The target was a bacterial sporulation protein: MHNPTGFIDPLGLAGCSLTKVNARDHDYVLKLTGSVYPQTFRHIDEAIKAGHPYIVTIQRETAKLNRKLSLKDVKTKKGADRDEWPMAMFKEGGHGASVRYIDPSDNRGAGSSIGKILSELPDGTKIRVEVLW

The starting nanobody, numbered sequentially along its chain, was: EVQLVESGGGLVQPGGSLRLSCAASGRTFDKHFMSWVRQAPGKGLEWVATIGFDGSYTDYVDSVQGRFTISRDNAKKSLYLQMNSLRAEDTAVYYCARRPGGGRIRSIDIDKRGQGTLVTVSS

Predicted complex (target, then binder):
């Protein structure tokens, strides 16, 4: 697909689709379109393939603690965000999460899209995450 | 519902080899990380090895690194453990295990496991 001007998403959901499923161990499948936020979504894809969680549980209550634990030994770097997989909003985040330096525009766009598409789901919801290229 | 059935266990002398197999049912075998875990007589479960979706990721407990090889065949819905240079300490019931998608790969956190197959390493 050719896109000379980039992708515009007035709802902030670009690159994410969410499907309710009837599965034993998850309630939804979240599909991430890799080309929309390629640095962040490549990090997620590579982390999952390296053995980090691919089914995650929404648990917003502990997000601040998870971020502190995941980033404890990873210094800030000028011009980059420290992306975490699993994200701090998930129960599976925190200590041992994969951390990667990502361009801030890519990372914040991806995080905003994921946060918004999941915003109406209650804590405890289980989500299988897949990255599509 | 998924079912997991292990086979290939038996009595073997120290230094010998065995190949364990696990047959899986259901349509989602290729969508899960899989592990072998084991339980020695009178002991708790111990994680042995984990393999990713397509076999490109593998990891082993230190005591079996270099001696055991985990593999999978998604077309046959099968998981394997090649065990070489066996030692008495490897004596255990070995379980094929489907991992939960949220667990750590080195843990005994298991979504589903089979009935097990006994491996006895003895003179």
């Amino acid at each position: 697909m050719h896109n000379p001007t980039g992708f515009i998403d007035p709802l902030g959901l670009a690159g994410c689709s969410l499907t309710k499923v009837n599965a034993r161990d998850h309630d939804y499948v979240l599909k991430l379109t890799g080309s929309v936020y390629p640095q962040t979504f490549r990090h997620i894809d590579e982390a999952i393939k390296a053995g980090h969680p691919y089914i995650v549980t929404i648990q917003r209550e502990t997000a601040k603690l998870n971020r502190k634990l995941s980033l404890k030994d990873v210094k800030t770097k000028k011009g980059a965000d420290r992306d975490e997989w699993p994200m701090a909003m998930f129960k599976e985040g925190g200590h041992g999460a994969s951390v990667r330096y990502i361009d801030p525009s890519d990372n914040r766009g991806a995080g905003s899209s994921i946060g918004k598409i999941l915003s109406e789901l209650p804590d405890g919801t289980k989500i299988r995450v897949e990255v599509l290229w | 519902e998924v079912q997991l059935v292990e086979s290939g266990g038996g009595l073997v002398q120290p230094g010998g080899s065995l190949r364990l197999s696990c047959a899986a049912s259901g349509r989602t075998f290729d969508k899960h990380f899989m592990s072998w875990v084991r339980q020695a007589p009178g002991k708790g479960l111990e994680w042995v090895a984990t393999i990713g979706f397509d076999g490109s990721y593998t990891d082993y407990v230190d005591s079996v690194q270099g001696r055991f090889t985990i593999s999978r065949d998604n077309a046959k819905k099968s998981l394997y453990l090649q065990m070489n240079s066996l030692r008495a300490e490897d004596t255990a019931v070995y379980y094929c295990a489907r991992r939960p998608g949220g667990g750590r790969i080195r843990s005994i956190d298991i979504d589903k496991r089979g009935q097990g197959t006994l491996v006895t390493v003895s003179s």

Every structure and binding change described here was computed, not measured.

## Round 1

We began with R to S at position 99, G to I at 102, R to Q at 104 and D to E at 111, all in the binder's CDR3. The predicted verdict was an impaired binder, so the start remained the incumbent. Its D111 had formed a salt bridge with target R24, while the other three made little contact. The variant could not be placed reliably, leaving the cause open.

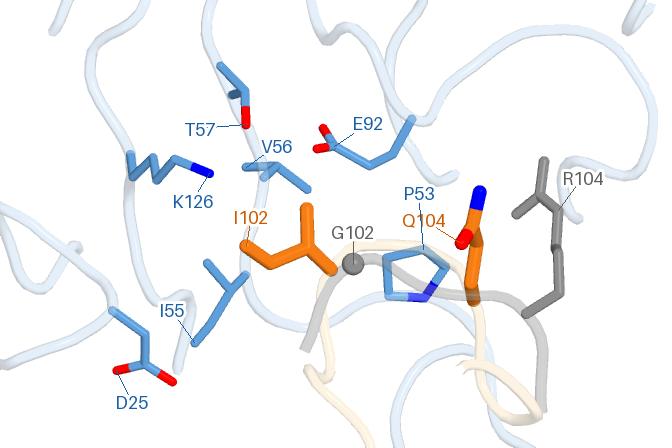
Substitutions at 102 and 104, overlaid on the earlier pose near target I55 and E92, with old side chains gray, new ones orange and target residues blue. These views use one predicted model apiece and draw its polar contacts as dashes; the text follows the consensus of the predictions, so the two can differ.

## Round 2

With G to M at position 102, I to P at 105 and D to Q at 111, the variant was predicted to come out ahead, and became the incumbent. M102 reached target I55, E92 and K126, while P105 kept the contact with target G51. Q111 gave up the salt bridge but hydrogen-bonded to target D25, plausibly relieving repulsion between two acids.

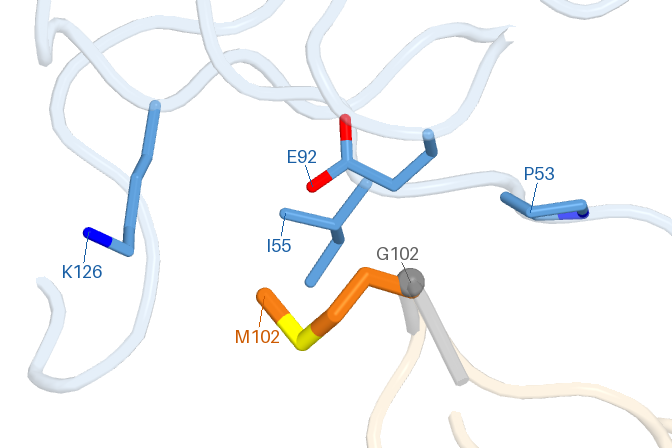
G to M at position 102, beside target I55, E92 and K126.

## Round 3

With F to A at position 33 and P to I at 105, the binder was expected to bind far less tightly. F33, in CDR1, had rested against target K49, G51 and Y54. Alanine probably left too little side chain to cover that patch, and no dependable pose emerged.

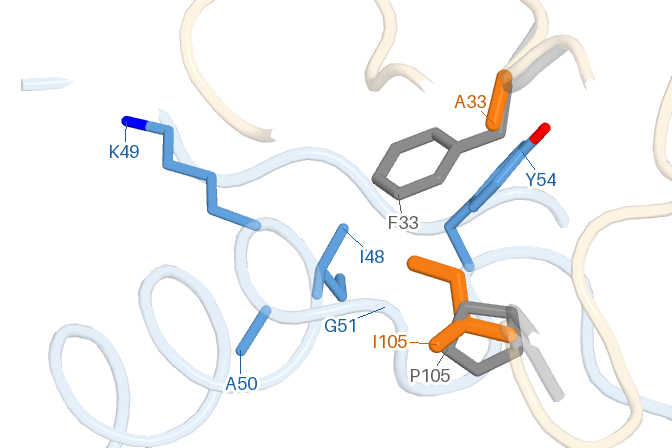
Substitutions at 33 and 105, overlaid on the earlier pose near target G51 and Y54.

## Round 4

With F to D at position 53, G to Y at 101 and G to V at 103, the modelled grip was far worse. F53, in CDR2, had met target I48 and Y54, hydrophobic company that seems ill suited to an acid. G101 had made backbone hydrogen bonds with target Y54 and I55, a close approach that a ring might obstruct.

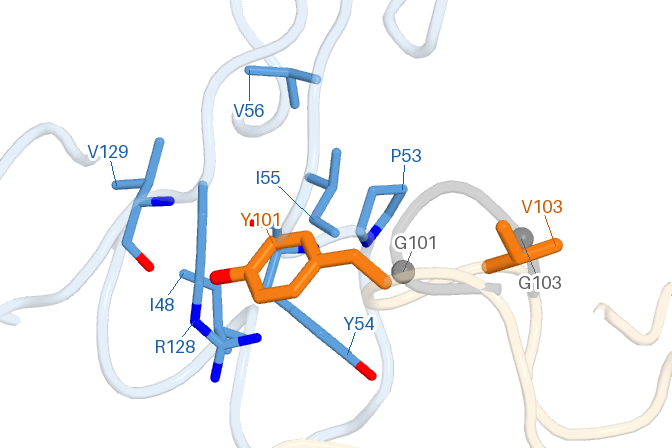
Substitutions at 101 and 103, overlaid on the earlier pose near target P53, Y54 and I55.

## Round 5

Next came F to E at position 33, F to Y at 53, Y to W at 57 and G to N at 101. The computed verdict was a badly impaired binder without a settled pose. All four positions had touched the target, Y57 at target K49 and A50. Putting a charge in place of the F33 ring was one possible cost among several.

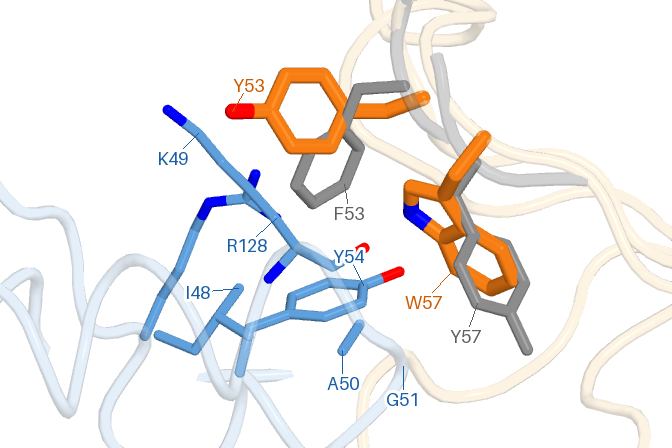
Substitutions at 53 and 57, overlaid on the earlier pose near target I48, K49 and A50.

## Round 6

F to A at position 33 with I to G at 110 was predicted to fall far behind the incumbent. I110 had no consistent target contact, so suspicion again fell on the missing ring, although glycine could also have loosened CDR3.

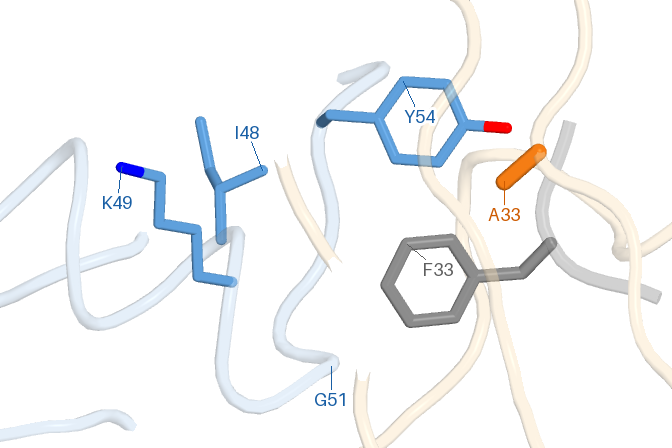
F to A at position 33, beside target K49, G51 and Y54.

## Round 7

With F to M at position 33, G to M at 101 and P to H at 105, much weaker binding was expected. The old residues had together engaged target G51, Y54 and I55. Flexible methionines and a larger histidine may have fitted that loop poorly, but there was no trustworthy pose to inspect.

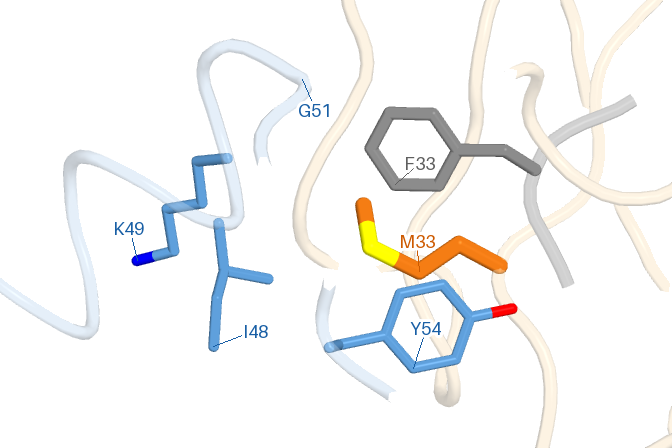
F to M at position 33, beside target G51 and Y54.

## Round 8

With K to D at position 31, G to P at 101 and M to T at 102, the modelled grip was about the same, and the incumbent stayed. P101 preserved the backbone pairing with target Y54 and I55 and nestled against both, whereas T102 touched only target E92. Position 31 moved its backbone hydrogen bond from target R128 to Y54, and binder F33 lost its own. Gains and losses apparently cancelled.

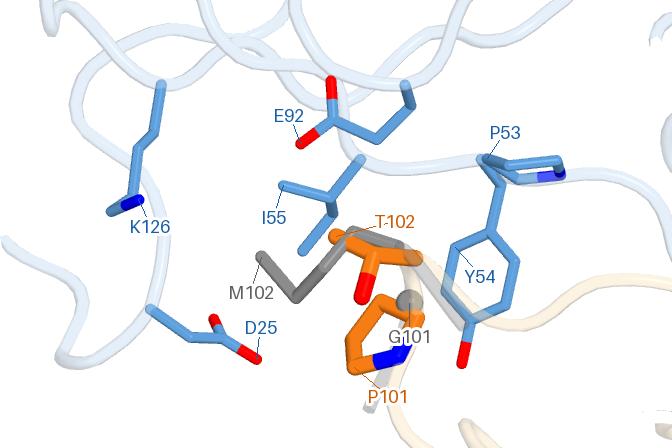
Substitutions at 101 and 102, beside target Y54, I55 and E92.

## Round 9

The next entry carried F to Y at position 33, R to Q at 99 and M to V at 102. Its predicted verdict was severe impairment, with uncertain placement. Tyrosine's hydroxyl may have crowded the site at target G51 and Y54, while branched valine lacked the reach that had taken methionine to target K126.

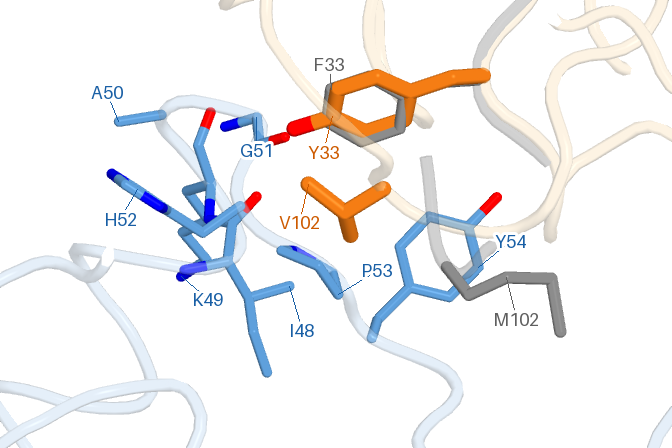
Substitutions at 33 and 102, overlaid on the earlier pose near target G51, P53 and Y54.

## Round 10

F to H at position 33, F to Y at 53, R to Y at 104 and Q to N at 111 were together predicted to trail far behind. Both phenylalanines against target Y54 became more polar, and the shorter N111 might no longer have reached target D25. Without a reliable pose, these remained guesses.

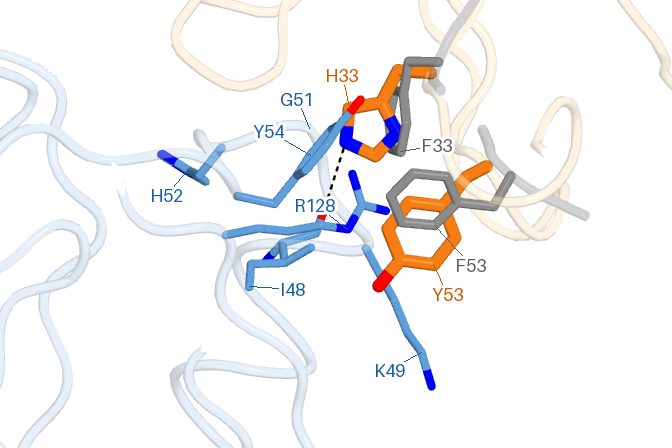
Substitutions at 33 and 53, beside target I48, G51 and Y54.

## Round 11

With K to R at position 31 and F to I at 33, the binder was expected to bind far more tightly, and became the incumbent. R31 kept the backbone hydrogen bond to target R128, lay against that residue despite their like charges, and added a salt bridge to target E130. I33 retained only the packing against target Y54, suggesting that a branched hydrophobe could suffice. Elsewhere, binder Y57 gained a hydrogen bond to the backbone of target A50, and P105 met target H52.

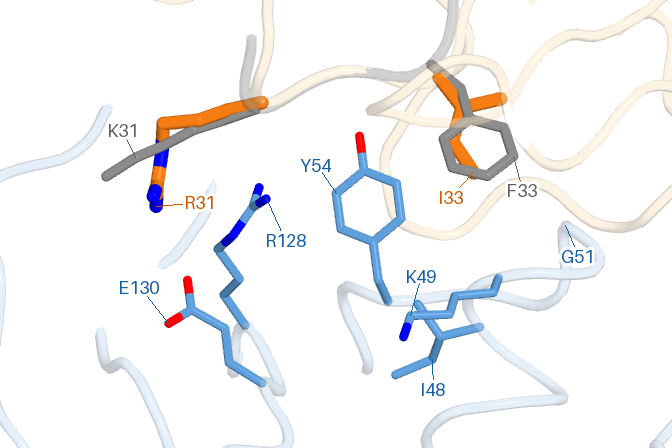
Substitutions at 31 and 33, beside target Y54, R128 and E130.

## Round 12

With M to E at position 102, G to F at 103 and Q to Y at 111, the computed grip was far worse and the pose unclear. M102 had lain against target E92, which would probably repel glutamate. The new rings may also have crowded the loop and cost the hydrogen bond to target D25.

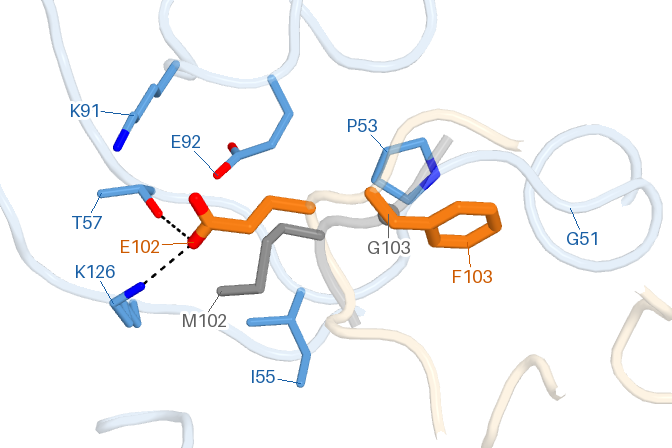
Substitutions at 102 and 103, beside target P53, I55 and E92.

## Round 13

Then came R to D at position 31, G to P at 101 and M to S at 102. The predicted verdict was a greatly impaired binder. D31 lost the contacts with target R128 and E130, P101 paired its backbone with target Y54 but not I55, and S102 touched only target E92. Similar substitutions had been neutral in round 8, perhaps because that incumbent had no salt bridge at 31 to lose.

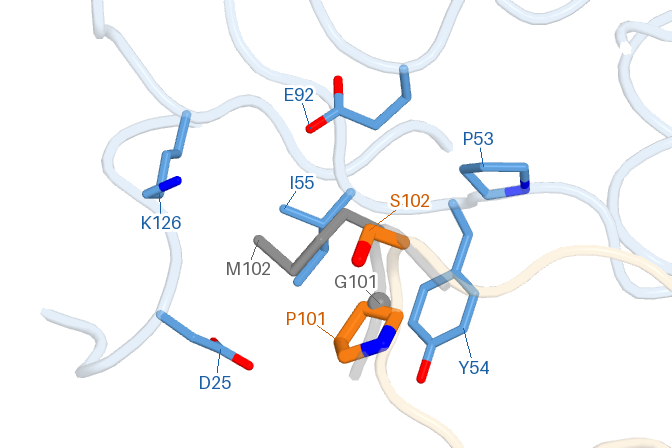
Substitutions at 101 and 102, beside target Y54, I55 and E92.

## Round 14

With R to K at position 31, I to F at 33, M to S at 102 and Q to D at 111, the variant was predicted to come out ahead, and took over as incumbent. F33 regained its contact with target G51 and its backbone hydrogen bond to target Y54. Yet the salt bridge to target E130 vanished, S102 touched less than methionine, and D111 sat near the like-charged target D25. The contacts did not readily explain this gain.

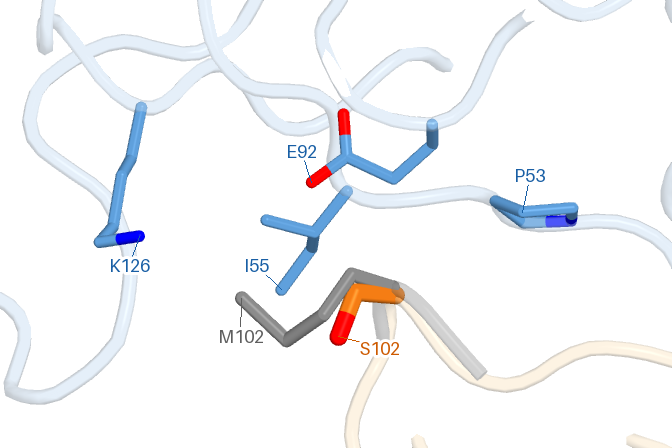
M to S at position 102, beside target I55, E92 and K126.

## Round 15

With K to E at position 31, H to W at 32, G to W at 101 and R to Y at 104, far looser binding was expected, and no convincing pose was found. R104 had leaned on target P53 and hydrogen-bonded to the backbone of target E92. Tyrosine may not have reproduced that, and W101 plausibly blocked the backbone pairing.

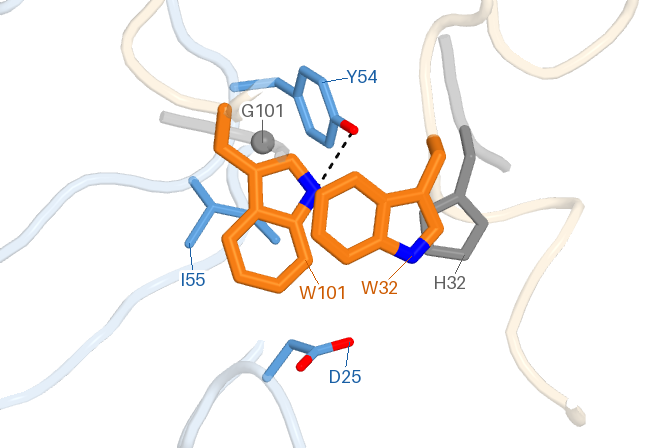
Tryptophan substitutions at 32 and 101, beside target D25, Y54 and I55.

## What the predictions favored

The best design came from round 14: EVQLVESGGGLVQPGGSLRLSCAASGRTFDKHFMSWVRQAPGKGLEWVATIGFDGSYTDYVDSVQGRFTISRDNAKKSLYLQMNSLRAEDTAVYYCARRPGSGRPRSIDIDKRGQGTLVTVSS

It differed from the start only by G to S at position 102 and I to P at 105, yet its predicted binding was far better.

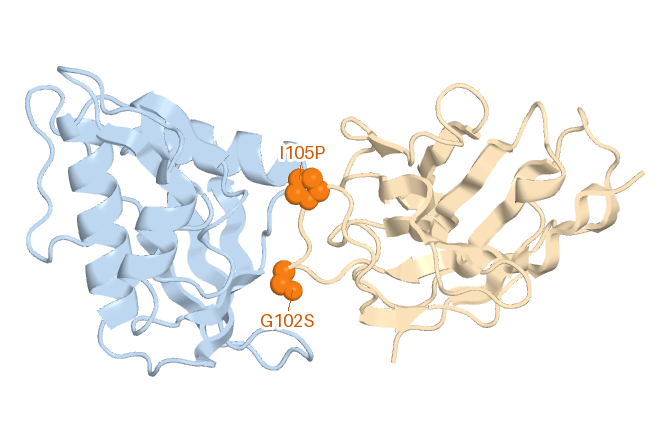
The final complex, with the target pale blue, the binder pale orange and side chains that differ from the start as orange spheres.

The predictions favored a binder built around the target's stretch from I48 to I55. Target Y54 was best met by phenylalanine or isoleucine at binder position 33 and phenylalanine at 53, with Y57 covering the neighboring helix end. Glycine at 101 supplied the backbone pairing, and proline was the only replacement seen in reliably placed variants.

The better designs had serine or methionine at 102 against target E92, proline at 105 against target G51 and H52, and lysine or arginine at 31. They kept R99, G103 and R104, and accepted aspartate or glutamine at 111.

The predictions disfavored tiny or polar residues at 33, bulk at 101 or 103, and an acid at 53 or 102. Because substitutions always came in groups, each of these preferences remained an inference.